Side-chain swaps in a minibinder against an S-layer associated endoglucanase

The target was the S-layer associated multidomain endoglucanase of Caldanaerobius polysaccharolyticus.

Target sequence, possibly a single domain: GSHMVNMVSNPGFEDGLDSWQDWQQDMSAVPEAAHNGALGLKIGGGKAAGGGQDIPLKPNTTYILGAWAKFDSKPAGTFDVVVQYHLKDANNTYVQHILNFNETDWTYKQLLFTTPDVFGSTPQLALWKGDTSKANLYVDDVYLVEV

Starting binder: MRDVLDALAADGYESILPLPDGTVLFVAPADDPAAARRVASFEDEGVEVEVEEFENPAGDRFRLYRMRRRR

In silico complex, binder last:
Amino acid sequence: GSHMVNMVSNPGFEDGLDSWQDWQQDMSAVPEAAHNGALGLKIGGGKAAGGGQDIPLKPNTTYILGAWAKFDSKPAGTFDVVVQYHLKDANNTYVQHILNFNETDWTYKQLLFTTPDVFGSTPQLALWKGDTSKANLYVDDVYLVEV
Amino acid sequence: MRDVLDALAADGYESILPLPDGTVLFVAPADDPAAARRVASFEDEGVEVEVEEFENPAGDRFRLYRMRRRR
Repeated sequence: GSHMVNMVSNPGFEDGLDSWQDWQQDMSAVPEAAHNGALGLKIGGGKAAGGGQDIPLKPNTTYILGAWAKFDSKPAGTFDVVVQYHLKDANNTYVQHILNFNETDWTYKQLLFTTPDVFGSTPQLALWKGDTSKANLYVDDVYLVEV
Repeated sequence: MRDVLDALAADGYESILPLPDGTVLFVAPADDPAAARRVASFEDEGVEVEVEEFENPAGDRFRLYRMRRRR
């Protein structure tokens, strides 16, 4: 239907950083990072940093992962929106579904993926700014929906 | 269905997923007439197409095309 349920908690950061881990203490919910609504997420420039949340996904299910993002100045590297997990296999294979951003204008990206029969770990949605330049990263309207 | 996937990729689309049962999923903006024309060309060649419209959290409108050939 036209009203898919978003698996991401606090996807537009309107509740601050509620539900989001902040791994390098560089995340803040601020108005200048808003694409829609009042707030969006800023990940500060100067070092690699990010955060995420654990999202139990259904096995054998297709999802759309999407987000709006931009840097406030030209970066040297990327910002990644990732769903990642281990498979339940002999080698604990690590799977990542990655959206890469390096744009300085608000840009929307999305991808489709299908989950395995059995997860080896709880899936994680990560917002990872690997770029180390002075550019600040803004991200908003993160979604992960079952199709 | 590889021809459908290859044609969409050649047009520059990235939101394309082949499923194990041979279905190809394709997501495009709801107001993308080039995507609609391409999908219509597949339909003219006998591809069955189901279309579902949806919105992301930002309110952007999209179409999900589910495409398959009969057995």

All structures and binding outcomes here were predicted by computation, and none came from an assay.

The first mutant carried Leu19→Gln in the binder's first strand, where leucine had grazed the target's Thr62 and Thr114. The modelled interaction got weaker, so the starting design remained the baseline. No reliable pose emerged, but even this marginal site may prefer a nonpolar side chain.

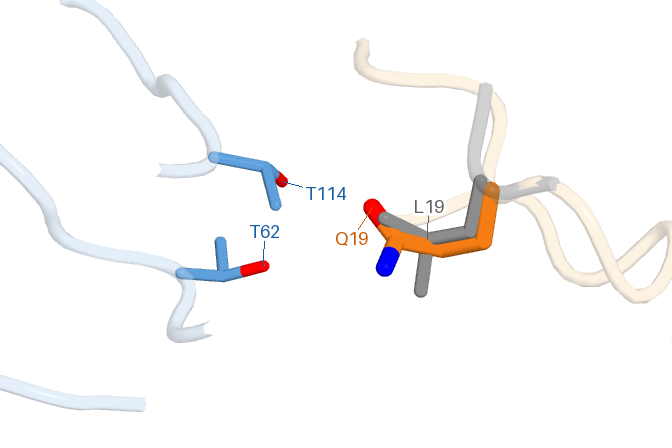
Leu19→Gln, with the old side chain in gray, the new one in orange and target Thr62 and Thr114 in blue. Only one of the repeated predictions is pictured each time, with dashes for its possible hydrogen bonds; the text follows the consensus of the predictions, so the two can differ.

Next came Val27→Ile and Glu52→Gln. Val27, in the second strand, had rested on target Leu112, while Glu52, in the third, had brushed target Gly1, Ser2 and Met4. The pair was expected to enhance affinity and became the baseline. Ile27 reached target Ile64 as well as Leu112, and Gln52 settled against Met4. Elsewhere, binder Leu25 gained contact with target Leu112 and binder Asn56 with target Tyr108, while binder Asp60 lost a hydrogen bond to target Trp68. Fuller hydrophobic packing probably helped, though neither swap was tested alone.

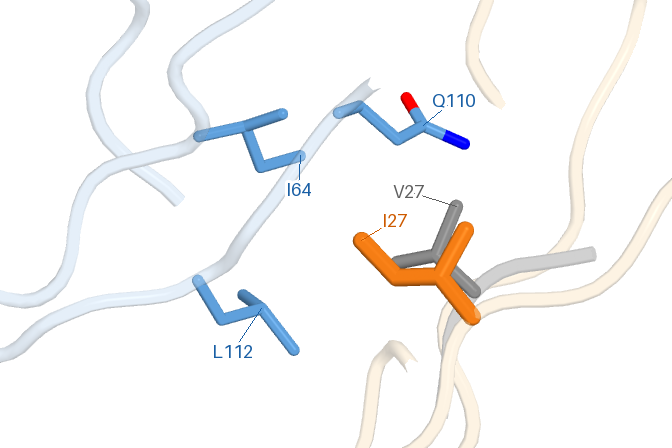
Val27→Ile beside target Ile64, Gln110 and Leu112.

The third mutant combined Ile27→Leu, at that same site, with Asn56→Phe and Phe62→Val. Third-strand Asn56 had lain against target Tyr108 and Tyr143, and fourth-strand Phe62 against Tyr108 and Gln110. The combination was predicted to diminish binding. Leu27 added target Gln110, and Phe56 spread over Met4, Ile64, Tyr143 and Val145, but Val62 only skimmed Gln110. Both binder positions 56 and 62 had let go of target Tyr108, which may have outweighed the gains.

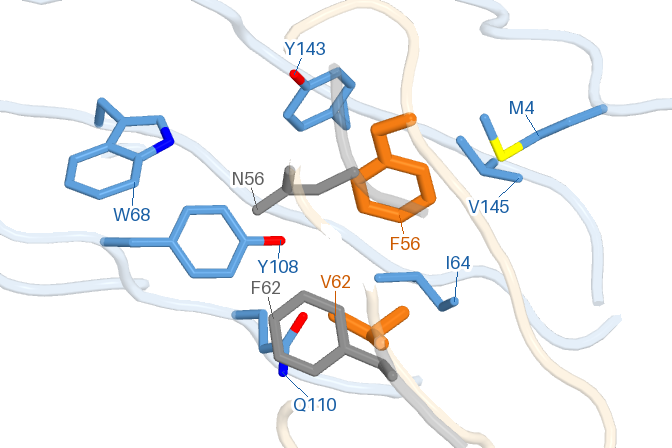
Asn56→Phe and Phe62→Val near target Met4, Ile64, Tyr108, Gln110 and Tyr143.

Leu64→Met and Arg66→Tyr altered the fourth strand, where the leucine had pressed on target Val147 and the arginine had just reached it. The modelled interaction became much weaker. With no dependable pose, the cause could not be traced to either swap.

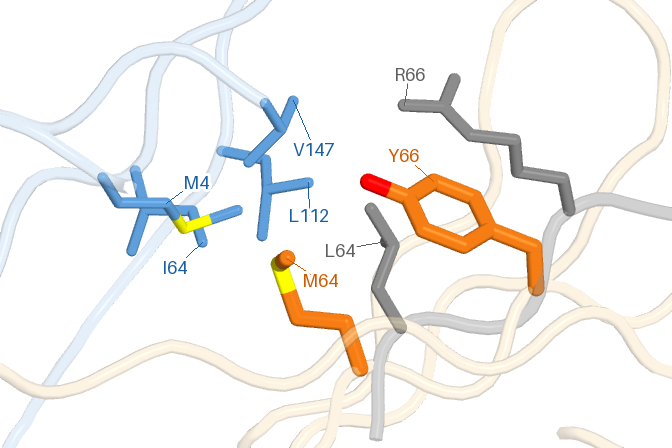
Leu64→Met and Arg66→Tyr with target Met4, Ile64, Leu112 and Val147.

Another mutant joined Leu17→Gln, Phe54→Gly and Asp60→Val. First-strand Leu17 had covered target Leu112 and Phe113, third-strand Phe54 had covered Met4 and Ile64, and Asp60 had grazed Trp68. These swaps were expected to reduce affinity sharply. The binder could not be placed with confidence, plausibly because two hydrophobic anchors had gone at once.

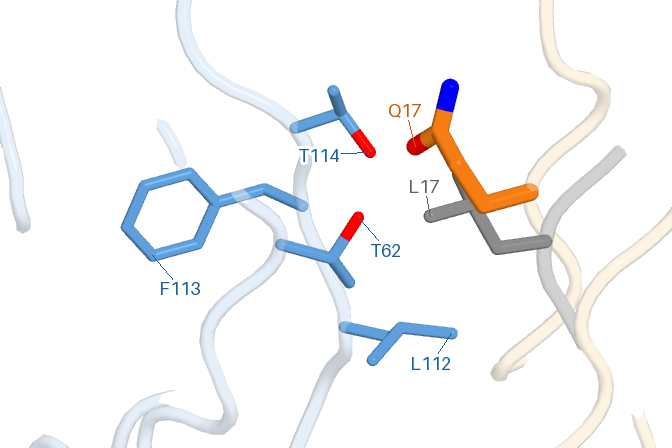
Leu17→Gln beside target Thr62, Leu112, Phe113 and Thr114.

Pro57→Met changed a binder loop residue that had sat against target Asp141 and Tyr143. It was predicted to boost binding greatly and entered the baseline. Methionine kept the contact with target Asp141 and traded Tyr143 for Pro11. Its long, flexible side chain likely reached nonpolar loop surface that the compact proline ring could not.

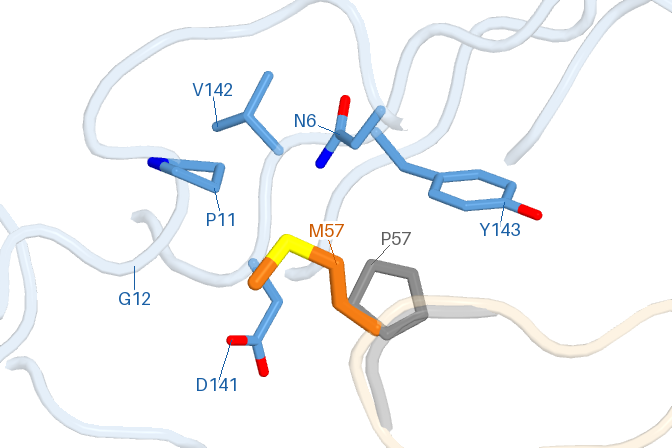
Pro57→Met among target residues including Pro11, Asp141 and Tyr143.

Glu55→Pro replaced a third-strand residue whose backbone had formed a hydrogen bond with target Tyr143. The modelled interaction weakened. That bond survived, so the contacts did not explain the result, although proline, with its restricted backbone and missing amide hydrogen, often fits strands poorly.

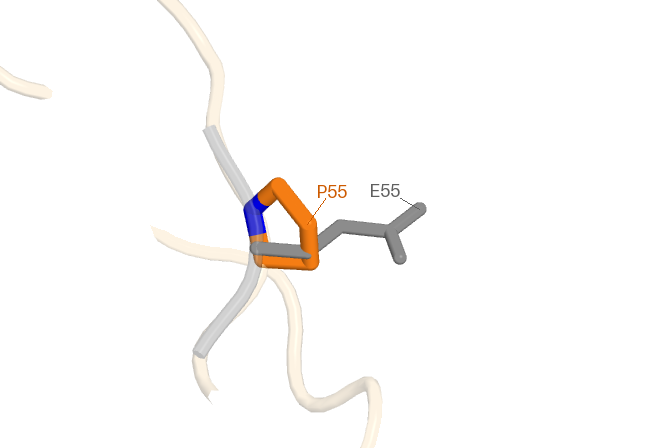
Glu55→Pro, with no target residue near enough to draw.

Ile27→Phe and Met57→Arg were tried together, changing the residue on target Ile64 and Leu112 and the one on Pro11 and Asp141. Affinity was expected to be greatly reduced, and no credible pose was found. The ring may have been too bulky, or the arginine's charge ill suited to a packing role despite the nearby aspartate.

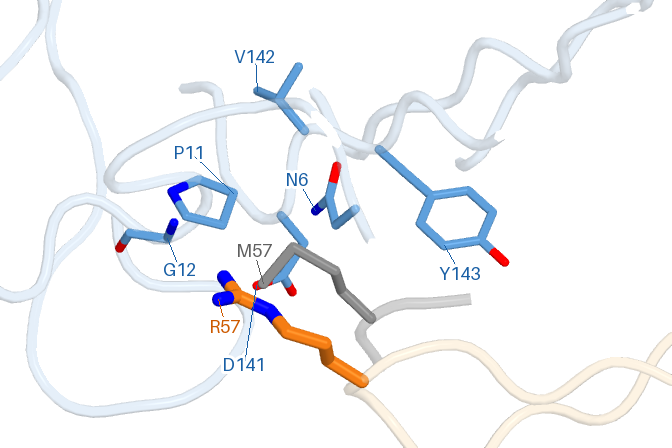
Met57→Arg laid onto the earlier design's pose, near target Pro11, Asp141 and Tyr143.

The ninth mutant carried Gln52→Asp, Phe54→Asn and Ala58→Asp. In the baseline, Gln52 had hydrogen-bonded to target Ser2 and touched Met4, Phe54 had met Met4, Ile64 and Tyr143, and the loop's Ala58 had leaned on Trp68. The set was predicted to diminish binding severely. Its pose was uncertain, but small polar and charged groups would probably cover this largely nonpolar surface poorly.

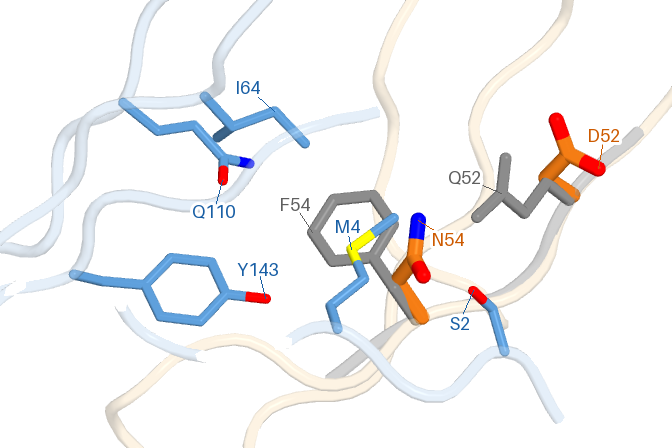
Phe54→Asn and Gln52→Asp laid onto the earlier design's pose, near target Ser2, Met4, Ile64 and Tyr143.

Phe62→Gln, made alone, exchanged the ring lying on target Tyr108 and Gln110 for an amide. The modelled interaction got far weaker, with no trustworthy pose. This suggested that the ring's packing was an important support that a flexible polar chain could not replace.

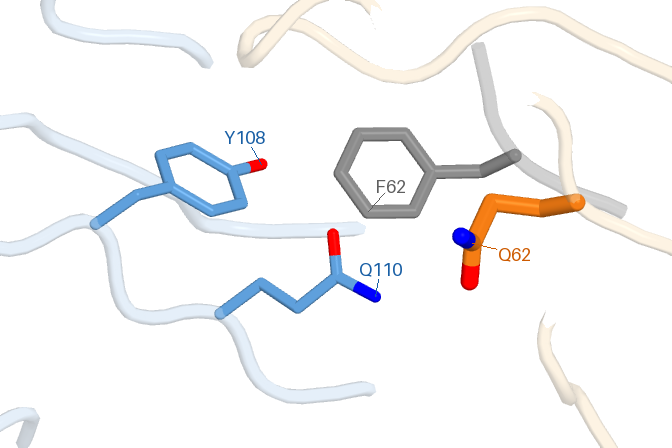
Phe62→Gln beside target Tyr108 and Gln110.

Ser15→Ala, Pro18→Leu and Glu45→Gln followed. Ser15, in a binder loop, had hydrogen-bonded to the backbone of target Gln110, whereas first-strand Pro18 and second-helix Glu45 had made no consistent target contact. This mutant was expected to enhance affinity, and all three swaps joined the baseline. Ala15 lightly touched target Gln110 and Leu112, and the other two still had no regular partner. The contacts did not account for the gain, which might have arisen within the binder's own fold.

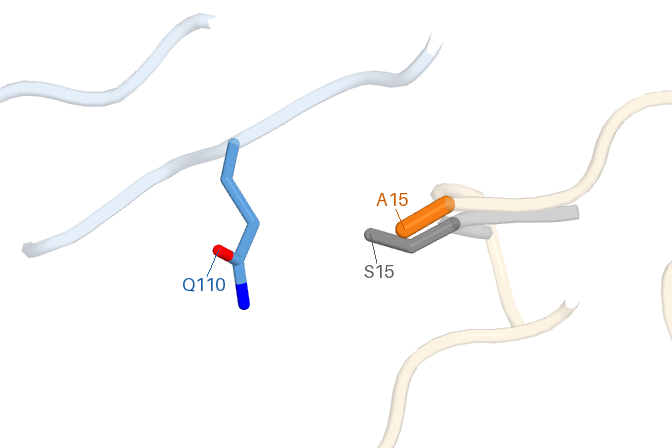
Ser15→Ala beside target Gln110.

The twelfth mutant brought together Leu17→Ile, Phe54→Tyr and Asn56→Trp. On the target, the leucine had contacted Leu112 and Phe113, the phenylalanine Met4 and Ile64, and the asparagine Tyr108 and Tyr143. Binding was predicted to diminish steeply. Yet all three positions kept those partners, and Trp56 added target Met4, Ile64 and Val145 and a hydrogen bond to Tyr108. Binder Leu25 came off target Leu112, hinting that the new side chains had shifted the fit of the sheet.

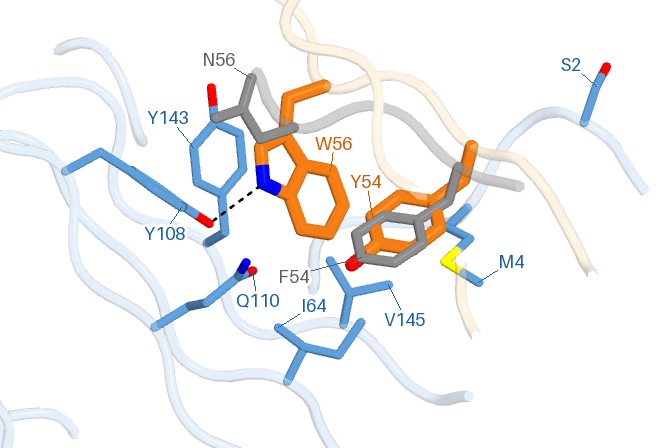
Asn56→Trp and Phe54→Tyr near target Met4, Ile64, Tyr108, Tyr143 and Val145.

Gln52→Arg, Met57→Glu and Phe62→Tyr replaced residues that had respectively skimmed target Met4, rested on Pro11 and Asp141, and covered Tyr108 and Gln110. The modelled interaction was much weaker and gave no reliable pose. Repulsion between binder Glu57 and target Asp141 was one possible contributor.

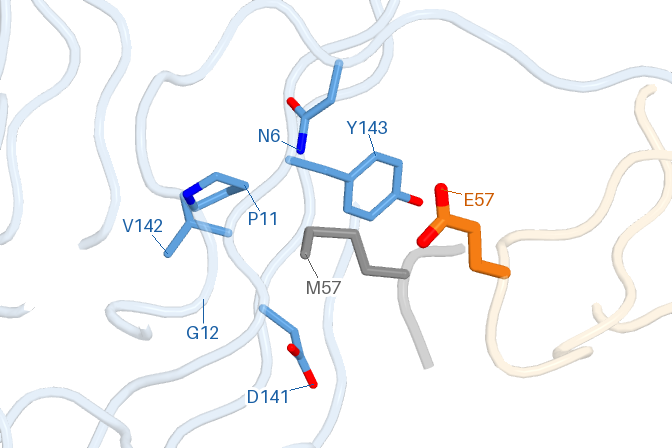
Met57→Glu laid onto the earlier design's pose, near target Pro11, Asp141 and Tyr143.

Phe62→Tyr, at the site facing target Tyr108 and Gln110, was then paired with Ile16→Phe, where the first-strand isoleucine had brushed target Leu112. The pair was expected to reduce affinity substantially, and its placement was unresolved. Tyr62 had now appeared in two such mutants, suggesting that its hydroxyl was poorly accommodated, though it was never isolated.

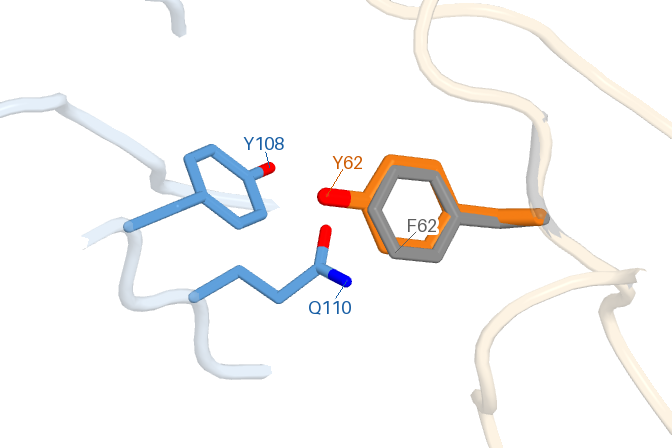
Phe62→Tyr laid onto the earlier design's pose, beside target Tyr108 and Gln110.

Phe26→Leu, Asp60→Glu and Leu64→His came next. Phe26 and Asp60 had made glancing contact with target Leu112 and Trp68 respectively, while Leu64 had sat on Val147. The swaps were predicted to diminish binding heavily. No convincing pose resulted. Histidine may have been too polar for the target's valine, or the loss of Phe26 may have unsettled the binder's fold.

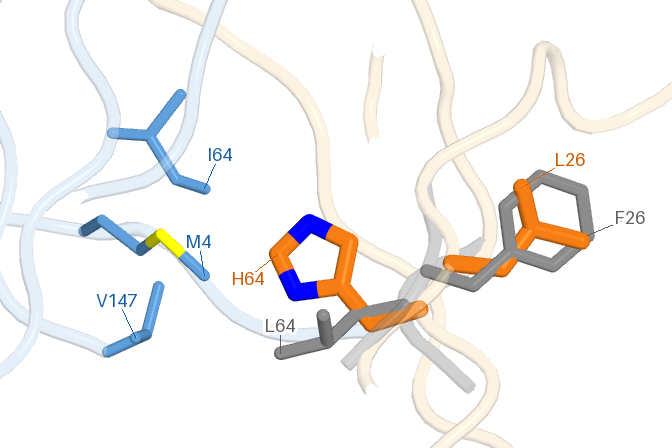
Leu64→His and Phe26→Leu laid onto the earlier design's pose, near target Met4, Ile64 and Val147.

A further mutant held Asp3→Glu, Leu17→Val and Met57→Ser. Asp3, in the first helix, had lacked a stable target partner, Leu17 had lain on target Leu112 and Phe113, and Met57 on Pro11 and Asp141. The modelled interaction got weaker. Val17 retained only Leu112, while Ser57 lost Pro11 and merely grazed target Asn6, Asp141, Val142 and Tyr143. The shorter side chains probably left both patches underfilled.

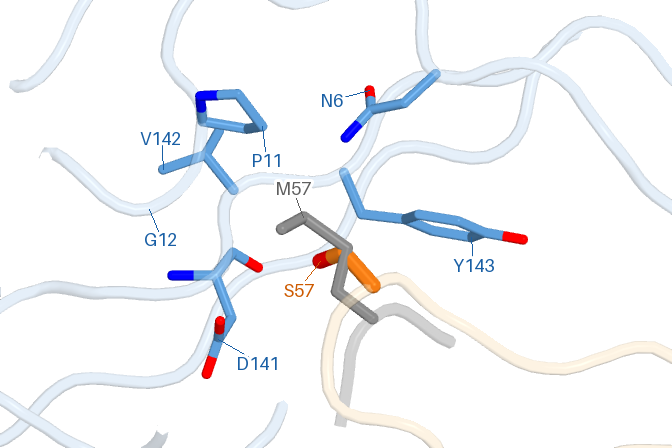
Met57→Ser among target Asn6, Pro11, Gly12, Asp141, Val142 and Tyr143.

The best design was the eleventh mutant, which had accumulated Ser15→Ala, Pro18→Leu, Val27→Ile, Glu45→Gln, Glu52→Gln and Pro57→Met. Its interface was confidently predicted, and its modelled interaction was far stronger than that of the starting binder.

Final binder: MRDVLDALAADGYEAILLLPDGTVLFIAPADDPAAARRVASFEDQGVEVEVQEFENMAGDRFRLYRMRRRR

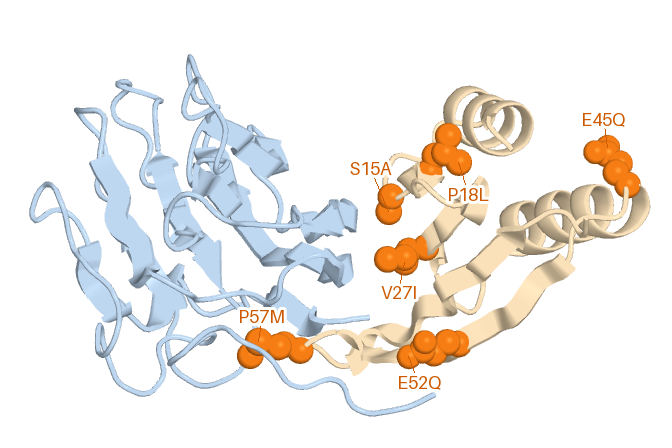
The final complex, with the target pale blue, the binder pale orange and side chains that differ from the start as orange spheres.

Overall, the predictions favored a largely hydrophobic binder sheet laid across the target's strands. Aliphatic binder residues Leu17, Leu25 and Ile27 surrounded target Leu112, and binder Leu64 met target Val147. Phenylalanine was favored at binder position 54, over target Met4 and Ile64, and at 62, over Tyr108 and Gln110. Modestly sized binder Asn56 suited target Tyr108 and Tyr143, long nonpolar Met57 reached target Pro11 and Asp141, and small Ala58 fitted against target Trp68. Among these positions, only 57 and 62 were tested by single swaps, so the other preferences were less certain.

The predictions argued against shortening the hydrophobic anchors or making them polar or charged, and against glutamine at binder position 19 or proline at 55. Mutants with aromatic rings at binder position 27 or 56 also fared worse, though always alongside other swaps. Well-fitted packing appeared to matter more than individual hydrogen bonds, since those from binder Ser15 and Asp60 were both given up in mutants expected to enhance affinity.